# Fitting an antibody to the helices and acidic loop of a TRASH domain protein

A binder faces a problem of mixed chemistry at this site. Helices present aromatic and aliphatic side chains among charged ones, and an adjoining loop carries a pair of glutamates. Covering the greasy surface means also finding partners for the polar groups that lose their water along the way.

The target was a TRASH domain-containing protein from Sulfolobaceae, possibly just one domain of it, and the binder was an antibody Fv. All structures and binding effects described here were computed, not measured in a laboratory.

Target sequence: MQDPVCKMEVENTTPYRINYRGITYYFCSKGCLDEFKKNLTKYVSPADLNKKIDVKIVYCRPCKYMDRALNLARDILSYFEEVNVELVQGDRGILDIYVNDELVFSRYIEKRFPESEEILKSIGQKLQLARQS

Starting design: VH: EVQLVESGGGLVQPGGSLRLSCAASGYTLSSYRMHWVRQAPGKGLEWVGYNFLSRGSTNYNEKFKGRFTISSDKSKNTAYLQMNSLRAEDTAVYYCSRFDSLIGFDYWGQGTLVTVSS VL: DIQMTQSPSSLSASVGDRVTITCRASQAISFFFAWYQQKPGKAPKLLIYSADTLQTGVPSRFSGSGSGTDFTLTISSLQPEDFATYYCQERKGRLFTFGQGTKVEIK

Backbone model:
């Protein structure tokens, strides 16, 4: 394994490691680990950044939308290993779904709940476009 | 252009082992799942499994678990199917195919024939 | 485990005929559903993905439909180059299954 800060070879047994967006990075020292955390974009490969899809599901906890949000997250993660999912508690009937910070579904706008299939299609299309660029 | 080329097929005795290769060109292998699909003579398509190199994940049709191992080598842009404890019913043309998460199996190799016979 | 059953297993048809092939899943599946065409000695070729979307370069006489457990491939006017074997394919999460195939033969 190569330390992304100093470029030295390190064993995967090093105590200095961090997982960032599903990728584990290994470091020779605490100093390199701390530098990586301080300057993520300097050391994370542009190809790895461009191939990641971040999905955020904002759901109303008091409205009991948690099971809906969890089921959607499960479906997304079952179909797309290249996707990270973040669940964020909200209120006032919200159910918003963002893909790479773009709002792709809102219960307020659509006046309904999302179907898993439409969200999965949107993610697949984003993945296809990202690979073409 | 995307191209997939299988190799390593041939005649093997029952109980033997064989490793198939799938050389990919025109794209980075780690960006997509690489699948293996087989077809016995005169029969239909049967999904074997995949490796997703960038995620370190592998998944198999339960039928082949324990006998078949799917792997990849990033430096050679090549996927592998290791087949152990081969049986006569494993005789088939073996295809590799790239899987796009929206589109599906969009590119296929030409196939390589494995014959398991005494 | 999901099992896919294509109907019919084979059919004979004439050029110009409307041909319908169905695929039934043993349980409800996602829209990640595809149809492939295979000619003898060749690798399969993708025709339809996401149940109803034509792959680039596939003639418009091919169409797909269906949801849940029942899916259909239709060839509106059969052409000489369409005599082949057709396979449906589904996925559920990370598991993939092909139908057994439908052979379309010249009458």
């Amino acid at each position: 394994m190569q330390d992304p800060v100093c470029k030295m070879e390190v064993e995967n047994t090093t105590p200095y490691r961090i997982n960032y967006r599903g990728i584990t990075y290994y470091f020779c020292s605490k100093g390199c680990l701390d530098e990586f955390k301080k300057n993520l974009t300097k050391y994370v490969s542009p190809a790895d950044l461009n191939k990641k899809i971040d999905v955020k599901i904002v759901y109303c906890r008091p409205c009991k939308y948690m099971d809906r949000a969890l089921n959607l997250a499960r479906d997304i993660l079952s179909y797309f290993e290249e996707v990270n999912v973040e669940l964020v508690q909200g209120d006032r009937g919200i159910l918003d779904i963002y893909v790479n910070d773009e709002l792709v579904f809102s219960r307020y706008i659509e006046k309904r709940f999302p179907e898993s299939e439409e969200i999965l299609k949107s993610i697949g299309q984003k993945l296809q476009l990202a690979r073409q660029s | 252009e995307v191209q997939l080329v299988e190799s390593g097929g041939g005649l093997v005795q029952p109980g033997g082992s064989l490793r198939l290769s799938c050389a990919a060109s025109g794209y980075t292998l780690s960006s997509y799942r690489m699948h293996w699909v087989r077809q016995a003579p005169g029969k239909g398509l049967e999904w074997v499994g995949y490796n997703f190199l960038s995620r370190g994940s592998t998944n198999y049709n339960e039928k082949f678990k324990g006998r078949f191992t799917i792997s990849s080598d990033k430096s050679k842009n090549t996927a592998y199917l290791q087949m152990n404890s081969l049986r006569a019913e494993d005789t088939a043309v073996y295809y590799c195919s790239r899987f796009d998460s929206l589109i599906g199996f969009d590119y296929w190799g030409q196939g390589t024939l494995v014959t398991v016979s005494s | 485990d999901i099992q896919m059953t294509q109907s019919p297993s084979s059919l004979s048809a004439s050029v110009g005929d409307r041909v319908t092939i169905t695929c039934r899943a043993s349980q409800a599946i996602s829209f990640f559903f595809a149809w492939y065409q295979q000619k003898p000695g060749k690798a399969p070729k993708l025709l339809i993905y996401s149940a109803d979307t034509l792959q680039t370069g596939v003639p418009s006489r091919f169409s797909g439909s269906g949801s849940g457990t029942d899916f259909t491939l239709t060839i509106s006017s059969l052409q000489p180059e369409d005599f082949a074997t057709y396979y449906c394919q589904e996925r559920k999460g990370r598991l993939f299954t092909f139908g057994q195939g439908t052979k379309v033969e010249i009458k």

Residues are numbered sequentially along each chain. Each trial made one edit to the baseline, the best design up to that point.

## Trial 1: light-chain Gly93Glu

Light-chain Gly93, in CDR-L3, hydrogen-bonded to target Tyr79 through its backbone. Replacing it with glutamate was predicted to be neutral, and the baseline stood. Glu93 packed against target Ser78 and Tyr79 but lacked the hydrogen bond, so the gain and loss may have cancelled.

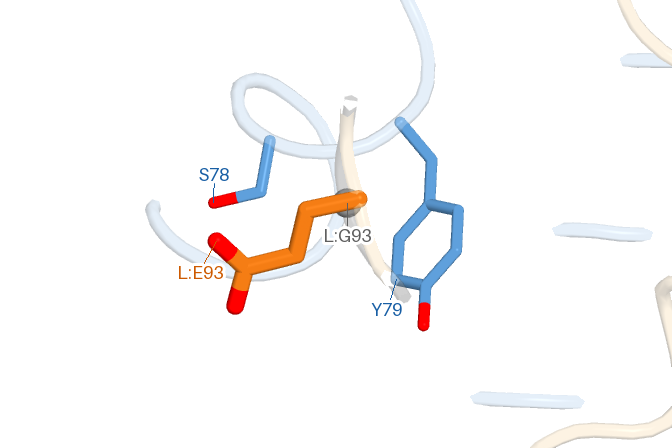
Light-chain Gly93Glu beside target Ser78 and Tyr79, with the old residue in gray, the new one in orange and the target in blue. Dashes in these pictures mark polar contacts in a single prediction; the discussion ignores those that don't recur across predictions.

## Trial 2: heavy-chain Ser31Glu

In CDR-H1, the backbone of heavy-chain Ser31 hydrogen-bonded to target Arg131. With glutamate here, the design was about as likely to bind, by the model, and the edit was dropped. The backbone bond survived, and the added charge found no salt bridge.

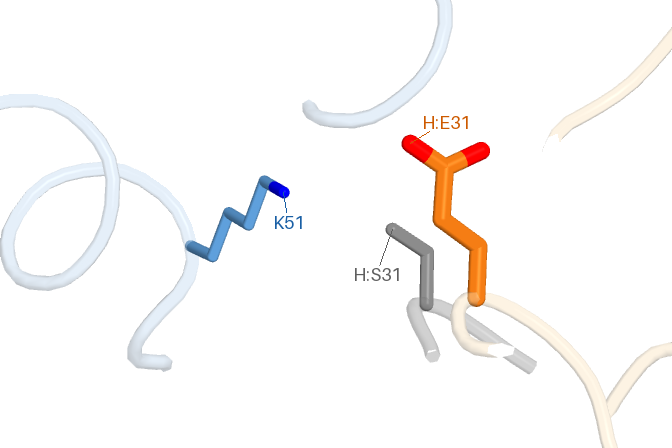
Heavy-chain Ser31Glu, shown with target Lys51.

## Trial 3: heavy-chain Phe52Lys

This edit put lysine in place of heavy-chain Phe52, a CDR-H2 residue lying against target Glu81 and Glu82. It was predicted to be deleterious and was discarded. The model could not place the variant with confidence, leaving no reliable new contacts to interpret. Lysine complements glutamate in charge, but the ring's broad, rigid surface may have mattered more.

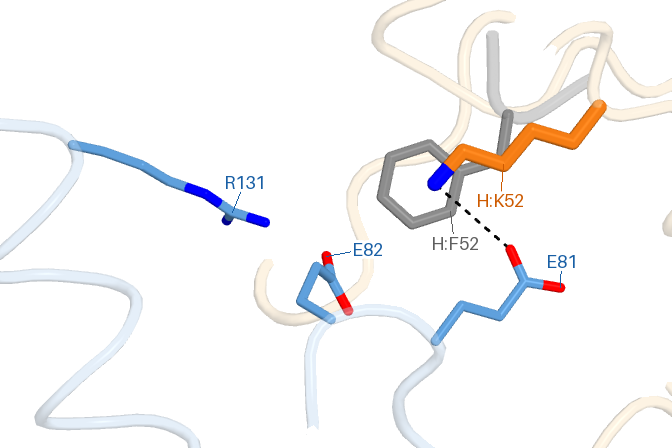
Heavy-chain Phe52Lys with target Glu81, Glu82 and Arg131.

## Trial 4: light-chain Lys92Arg

Light-chain Lys92, in CDR-L3, only grazed target Tyr79. The swap to arginine was predicted to be neutral and was not kept. Arg92 made equally little contact, as might be expected of a conservative change at the rim of the interface.

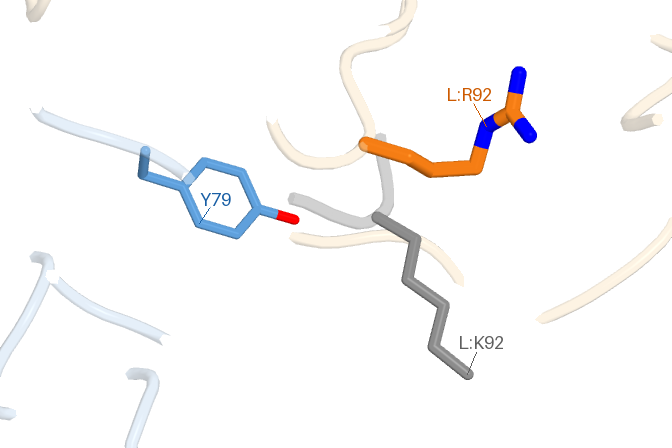
Light-chain Lys92Arg near target Tyr79.

## Trial 5: heavy-chain Ser31Thr

Heavy-chain Ser31, with its backbone bond to target Arg131, was next changed to threonine. Predicted binding was about the same, so serine stayed. Threonine kept the bond just as glutamate had, suggesting that the side chain mattered little to this main-chain contact.

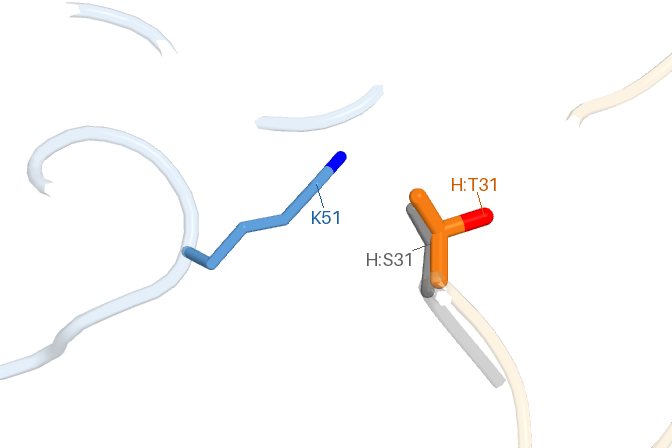
Heavy-chain Ser31Thr, shown with target Lys51.

## Trial 6: heavy-chain Leu102Ile

Heavy-chain Leu102, in CDR-H3, rested on target Gly124 and Gln125. Substituting isoleucine was predicted to be beneficial, and this design became the baseline.

Ile102 kept Gly124 but exchanged Gln125 for target Leu127 and Gln128. Glycine leaves a shallow hollow on a helix, and isoleucine, which branches closer to the backbone, may have fitted it better. Elsewhere, light-chain Arg94 gained contact with target Ser78, while heavy-chain Ser31 and Tyr32 lost target Arg131 and heavy-chain Arg33 lost its salt bridge to target Glu82.

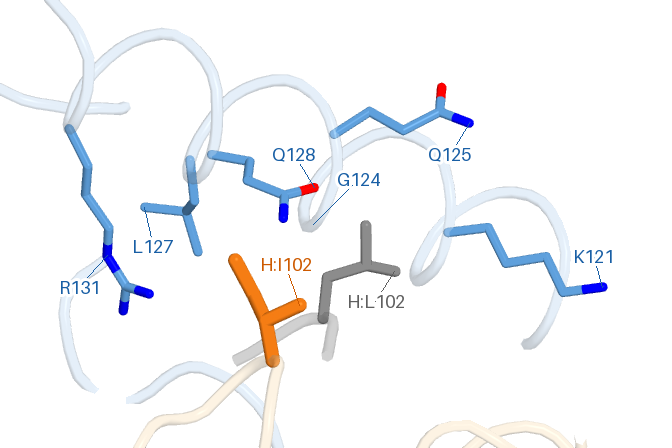
Heavy-chain Leu102Ile among target Lys121, Gly124, Gln125, Leu127, Gln128 and Arg131.

## Trial 7: light-chain Phe31Leu

In CDR-L1, light-chain Phe31 packed against target Glu117 and Lys121, and its backbone hydrogen-bonded to Glu117. With leucine in its place, the design was expected to be a stronger binder, and the edit was carried forward.

Leu31 lay against target Leu120 and Lys121, giving up the Glu117 contacts, while heavy-chain Ile102 lost touch with target Gln128. The smaller aliphatic side chain probably nestled more easily between a leucine and the hydrocarbon stem of a lysine.

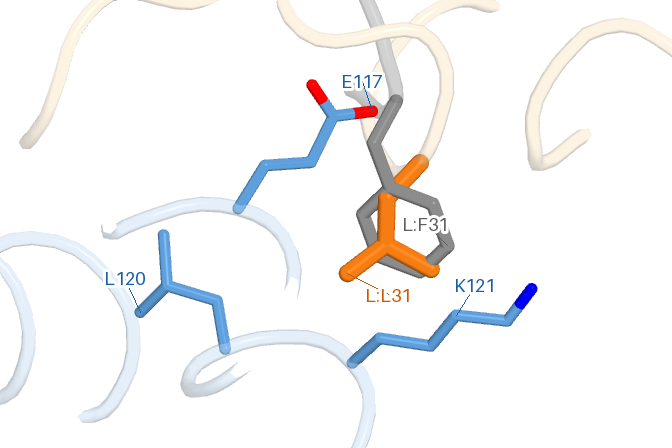
Light-chain Phe31Leu with target Glu117, Leu120 and Lys121.

## Trial 8: heavy-chain Tyr50Phe

Changing heavy-chain Tyr50 to phenylalanine removed the hydroxyl from a CDR-H2 residue that both packed against target Glu81 and hydrogen-bonded to it. The variant was less likely to bind, by the model, so tyrosine remained.

Phe50 hardly reached Glu81, although heavy-chain Ile102 regained target Gln128. A partly buried carboxylate needs hydrogen-bond donors, and losing one was the likely cost.

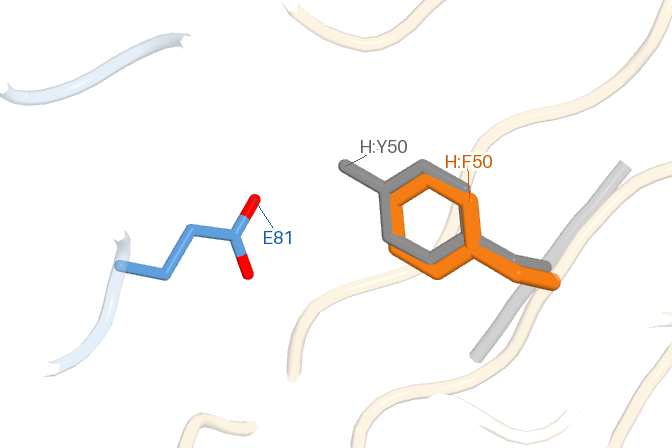
Heavy-chain Tyr50Phe beside target Glu81.

## Trial 9: light-chain Ile29Tyr

Light-chain Ile29, in CDR-L1, touched target Tyr79 and Glu117. Its replacement by tyrosine was predicted to be beneficial and joined the baseline.

Tyr29 kept those neighbors, extended to target Ser116 and Leu120, and hydrogen-bonded to target Asp75. The ring seemed to bridge the two helices, with its hydroxyl satisfying an acid. Next door, light-chain Ser30 gained a backbone bond to Glu117. In the heavy chain, Tyr32 recovered target Arg131 and Arg33 its salt bridge to target Glu82, though some other contacts with the acidic loop disappeared.

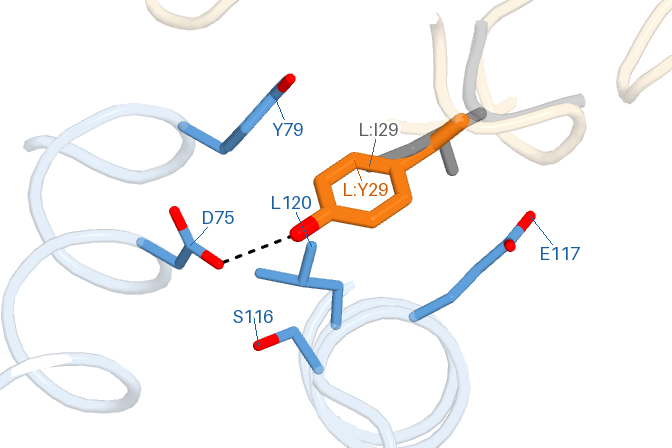
Light-chain Ile29Tyr with target Asp75, Tyr79, Ser116, Glu117 and Leu120.

## Trial 10: heavy-chain Asp100Thr

Heavy-chain Asp100, in CDR-H3, had begun in a salt bridge with target Arg131 but now merely brushed it. Threonine here was predicted to be neutral, and the baseline was unchanged.

Thr100 made no lasting contact. Its heavy-chain neighbors adjusted, with Ser101 leaving target Phe80 and bonding to the backbone of target Gly124, and Ile103 meeting target Gln128. The aspartate's charge apparently contributed little at this stage.

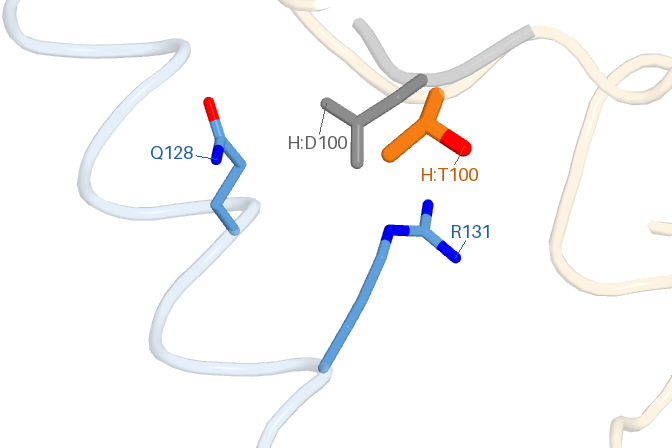
Heavy-chain Asp100Thr near target Gln128 and Arg131.

## Trial 11: heavy-chain Arg33Lys

From CDR-H1, heavy-chain Arg33 formed salt bridges with target Glu81 and Glu82 and hydrogen-bonded to the backbone of target Tyr79. A lysine variant was expected to bind about as well and was not adopted.

Lys33 only skimmed Tyr79 and Glu81, while light-chain Arg94 gained a bond to the backbone of target Leu77. The contacts do not readily explain why so little changed, though the retained positive charge may have helped.

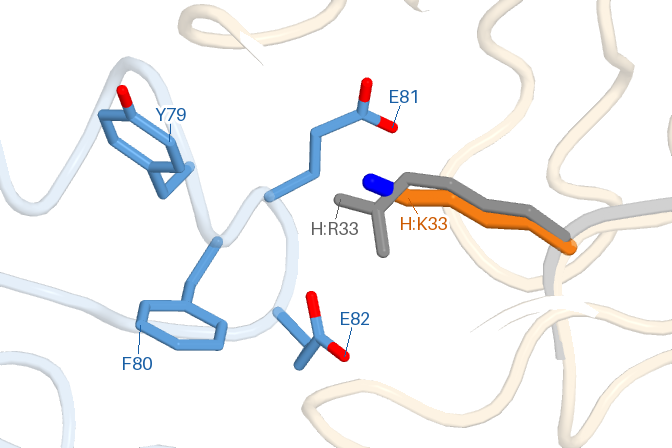
Heavy-chain Arg33Lys with target Tyr79, Phe80, Glu81 and Glu82.

## Trial 12: heavy-chain Phe99Leu

Heavy-chain Phe99, at the base of CDR-H3, had no persistent contact with the target. Changing it to leucine made the design more likely to bind, by the model, and the edit was kept.

Leu99 made no steady contact either, so the effect was presumably indirect, perhaps a resettling of the loop. Heavy-chain Asp100 now packed against target Gln128, and heavy-chain Ser101 traded target Phe80 for a bond to the backbone of target Gly124. That Ser101 shift had also appeared in trial 10, so it cannot by itself explain the gain. Heavy-chain Arg33 also ended up near the like-charged target Arg131.

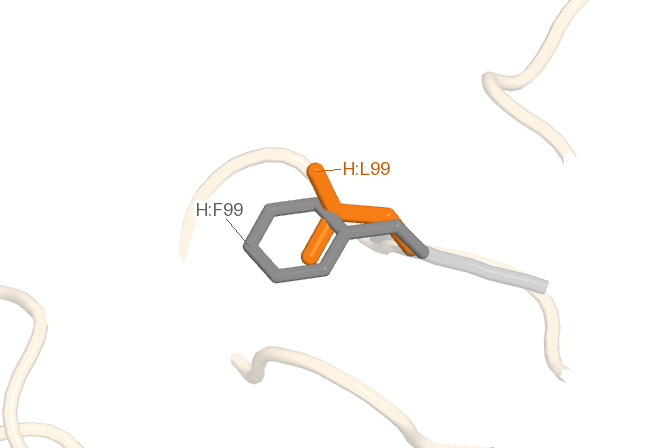
Heavy-chain Phe99Leu, with no target residue close enough to be drawn.

## Trial 13: light-chain Tyr29Val

Valine was tried in place of light-chain Tyr29, which bonded to target Asp75 and packed against target Tyr79, Glu117 and Leu120. The result was expected to be a much weaker binder and was discarded.

Val29 had no stable contact with the target, and the backbones of light-chain Ser30 and Leu31 both lost bonds to Glu117. Since tyrosine had also outperformed isoleucine, this position appeared to reward reach and a polar tip, which may have anchored the surrounding loop.

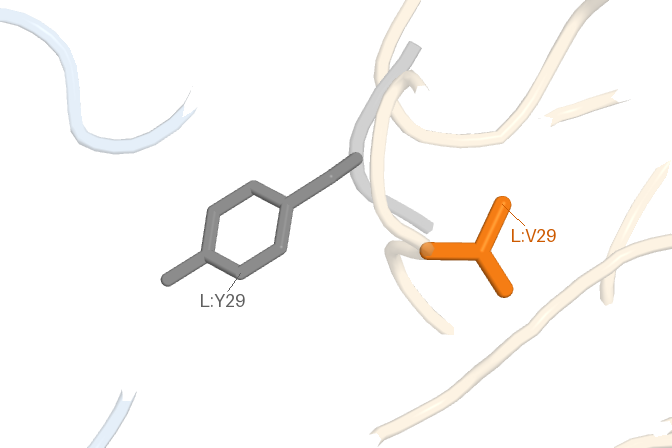
Light-chain Tyr29Val, with the old binder laid onto the new pose and no target residue close enough to be drawn.

## Trial 14: light-chain Arg91Ile

Light-chain Arg91, in CDR-L3, lay against target Tyr79 and hydrogen-bonded to its backbone. Exchanging it for isoleucine was predicted to be strongly deleterious, so arginine stayed.

Ile91 scarcely touched Tyr79, and heavy-chain Arg33 lost its salt bridges to target Glu81 and Glu82. New bonds, from light-chain Gln27 to Tyr79 and heavy-chain Ser101 to Glu82, evidently did not compensate. Arginine's length and hydrogen-bond donors probably helped position the target across both chains.

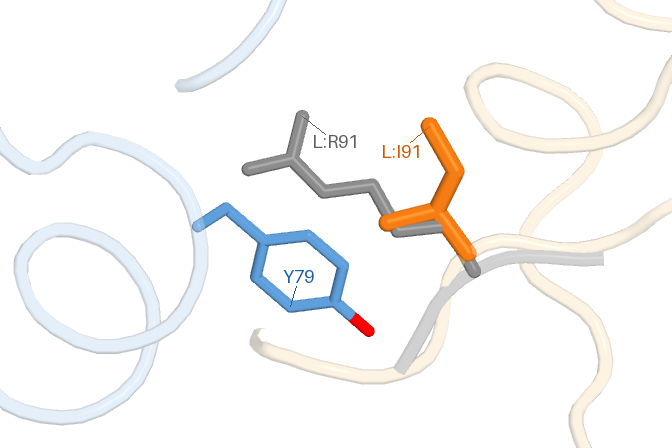
Light-chain Arg91Ile near target Tyr79, with the old binder laid onto the new pose.

## Trial 15: heavy-chain Arg33Lys

This edit was repeated on the baseline containing heavy-chain Leu99. Heavy-chain Arg33 still engaged target Glu81, Glu82 and the Tyr79 backbone, but now also sat near target Arg131. Lysine was again predicted to be neutral and was not kept.

Lys33 packed against Glu81 and formed a salt bridge with it, losing the other bonds but escaping the like charge. Together, the two trials suggested that either basic residue was tolerated.

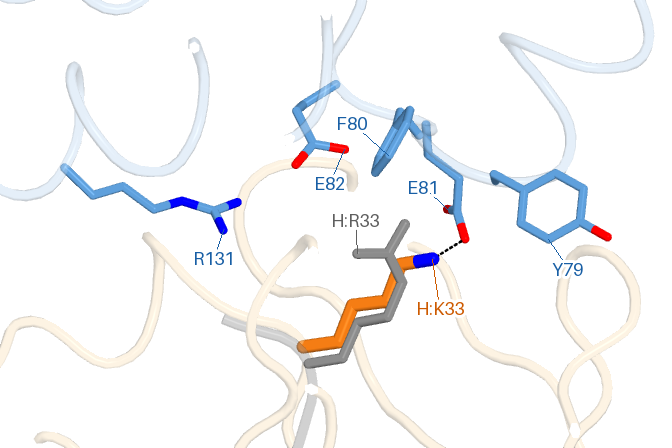
Heavy-chain Arg33Lys with target Tyr79, Phe80, Glu81, Glu82 and Arg131.

## The resulting design

The best design came from trial 12 and combined heavy-chain Phe99Leu and Leu102Ile with light-chain Ile29Tyr and Phe31Leu. It was expected to be a far stronger binder than the starting design, and its interface was modelled with confidence.

Final design: VH: EVQLVESGGGLVQPGGSLRLSCAASGYTLSSYRMHWVRQAPGKGLEWVGYNFLSRGSTNYNEKFKGRFTISSDKSKNTAYLQMNSLRAEDTAVYYCSRLDSIIGFDYWGQGTLVTVSS VL: DIQMTQSPSSLSASVGDRVTITCRASQAYSLFFAWYQQKPGKAPKLLIYSADTLQTGVPSRFSGSGSGTDFTLTISSLQPEDFATYYCQERKGRLFTFGQGTKVEIK

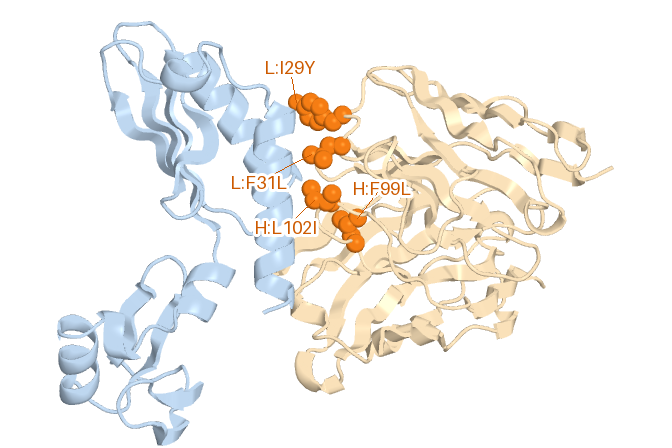
The whole final complex, with the target in pale blue, the binder in pale orange and side chains that differ from the start as orange spheres.

## What this target wants

The predictions favored a firm hold around target Tyr79. Light-chain Tyr29 supplied a ring between the helices and a hydroxyl for target Asp75, while light-chain Arg91 reached the Tyr79 backbone. Short hydrophobic replacements at these positions caused the largest predicted losses.

At target Glu81 and Glu82, the model preferred aromatic surface together with hydrogen-bond donors: tyrosine at heavy-chain 50 and phenylalanine at heavy-chain 52, with arginine or lysine at heavy-chain 33. Removing the Tyr50 hydroxyl or trading the Phe52 ring for a positive charge was disfavored.

Along the target helix from Leu120 to Gln128, the predictions favored well-fitted aliphatic side chains, namely leucine at light-chain 31 and isoleucine at heavy-chain 102, with leucine at heavy-chain 99 apparently helping indirectly. The edits tried at heavy-chain 31 and 100 and light-chain 92 and 93 made little predicted difference.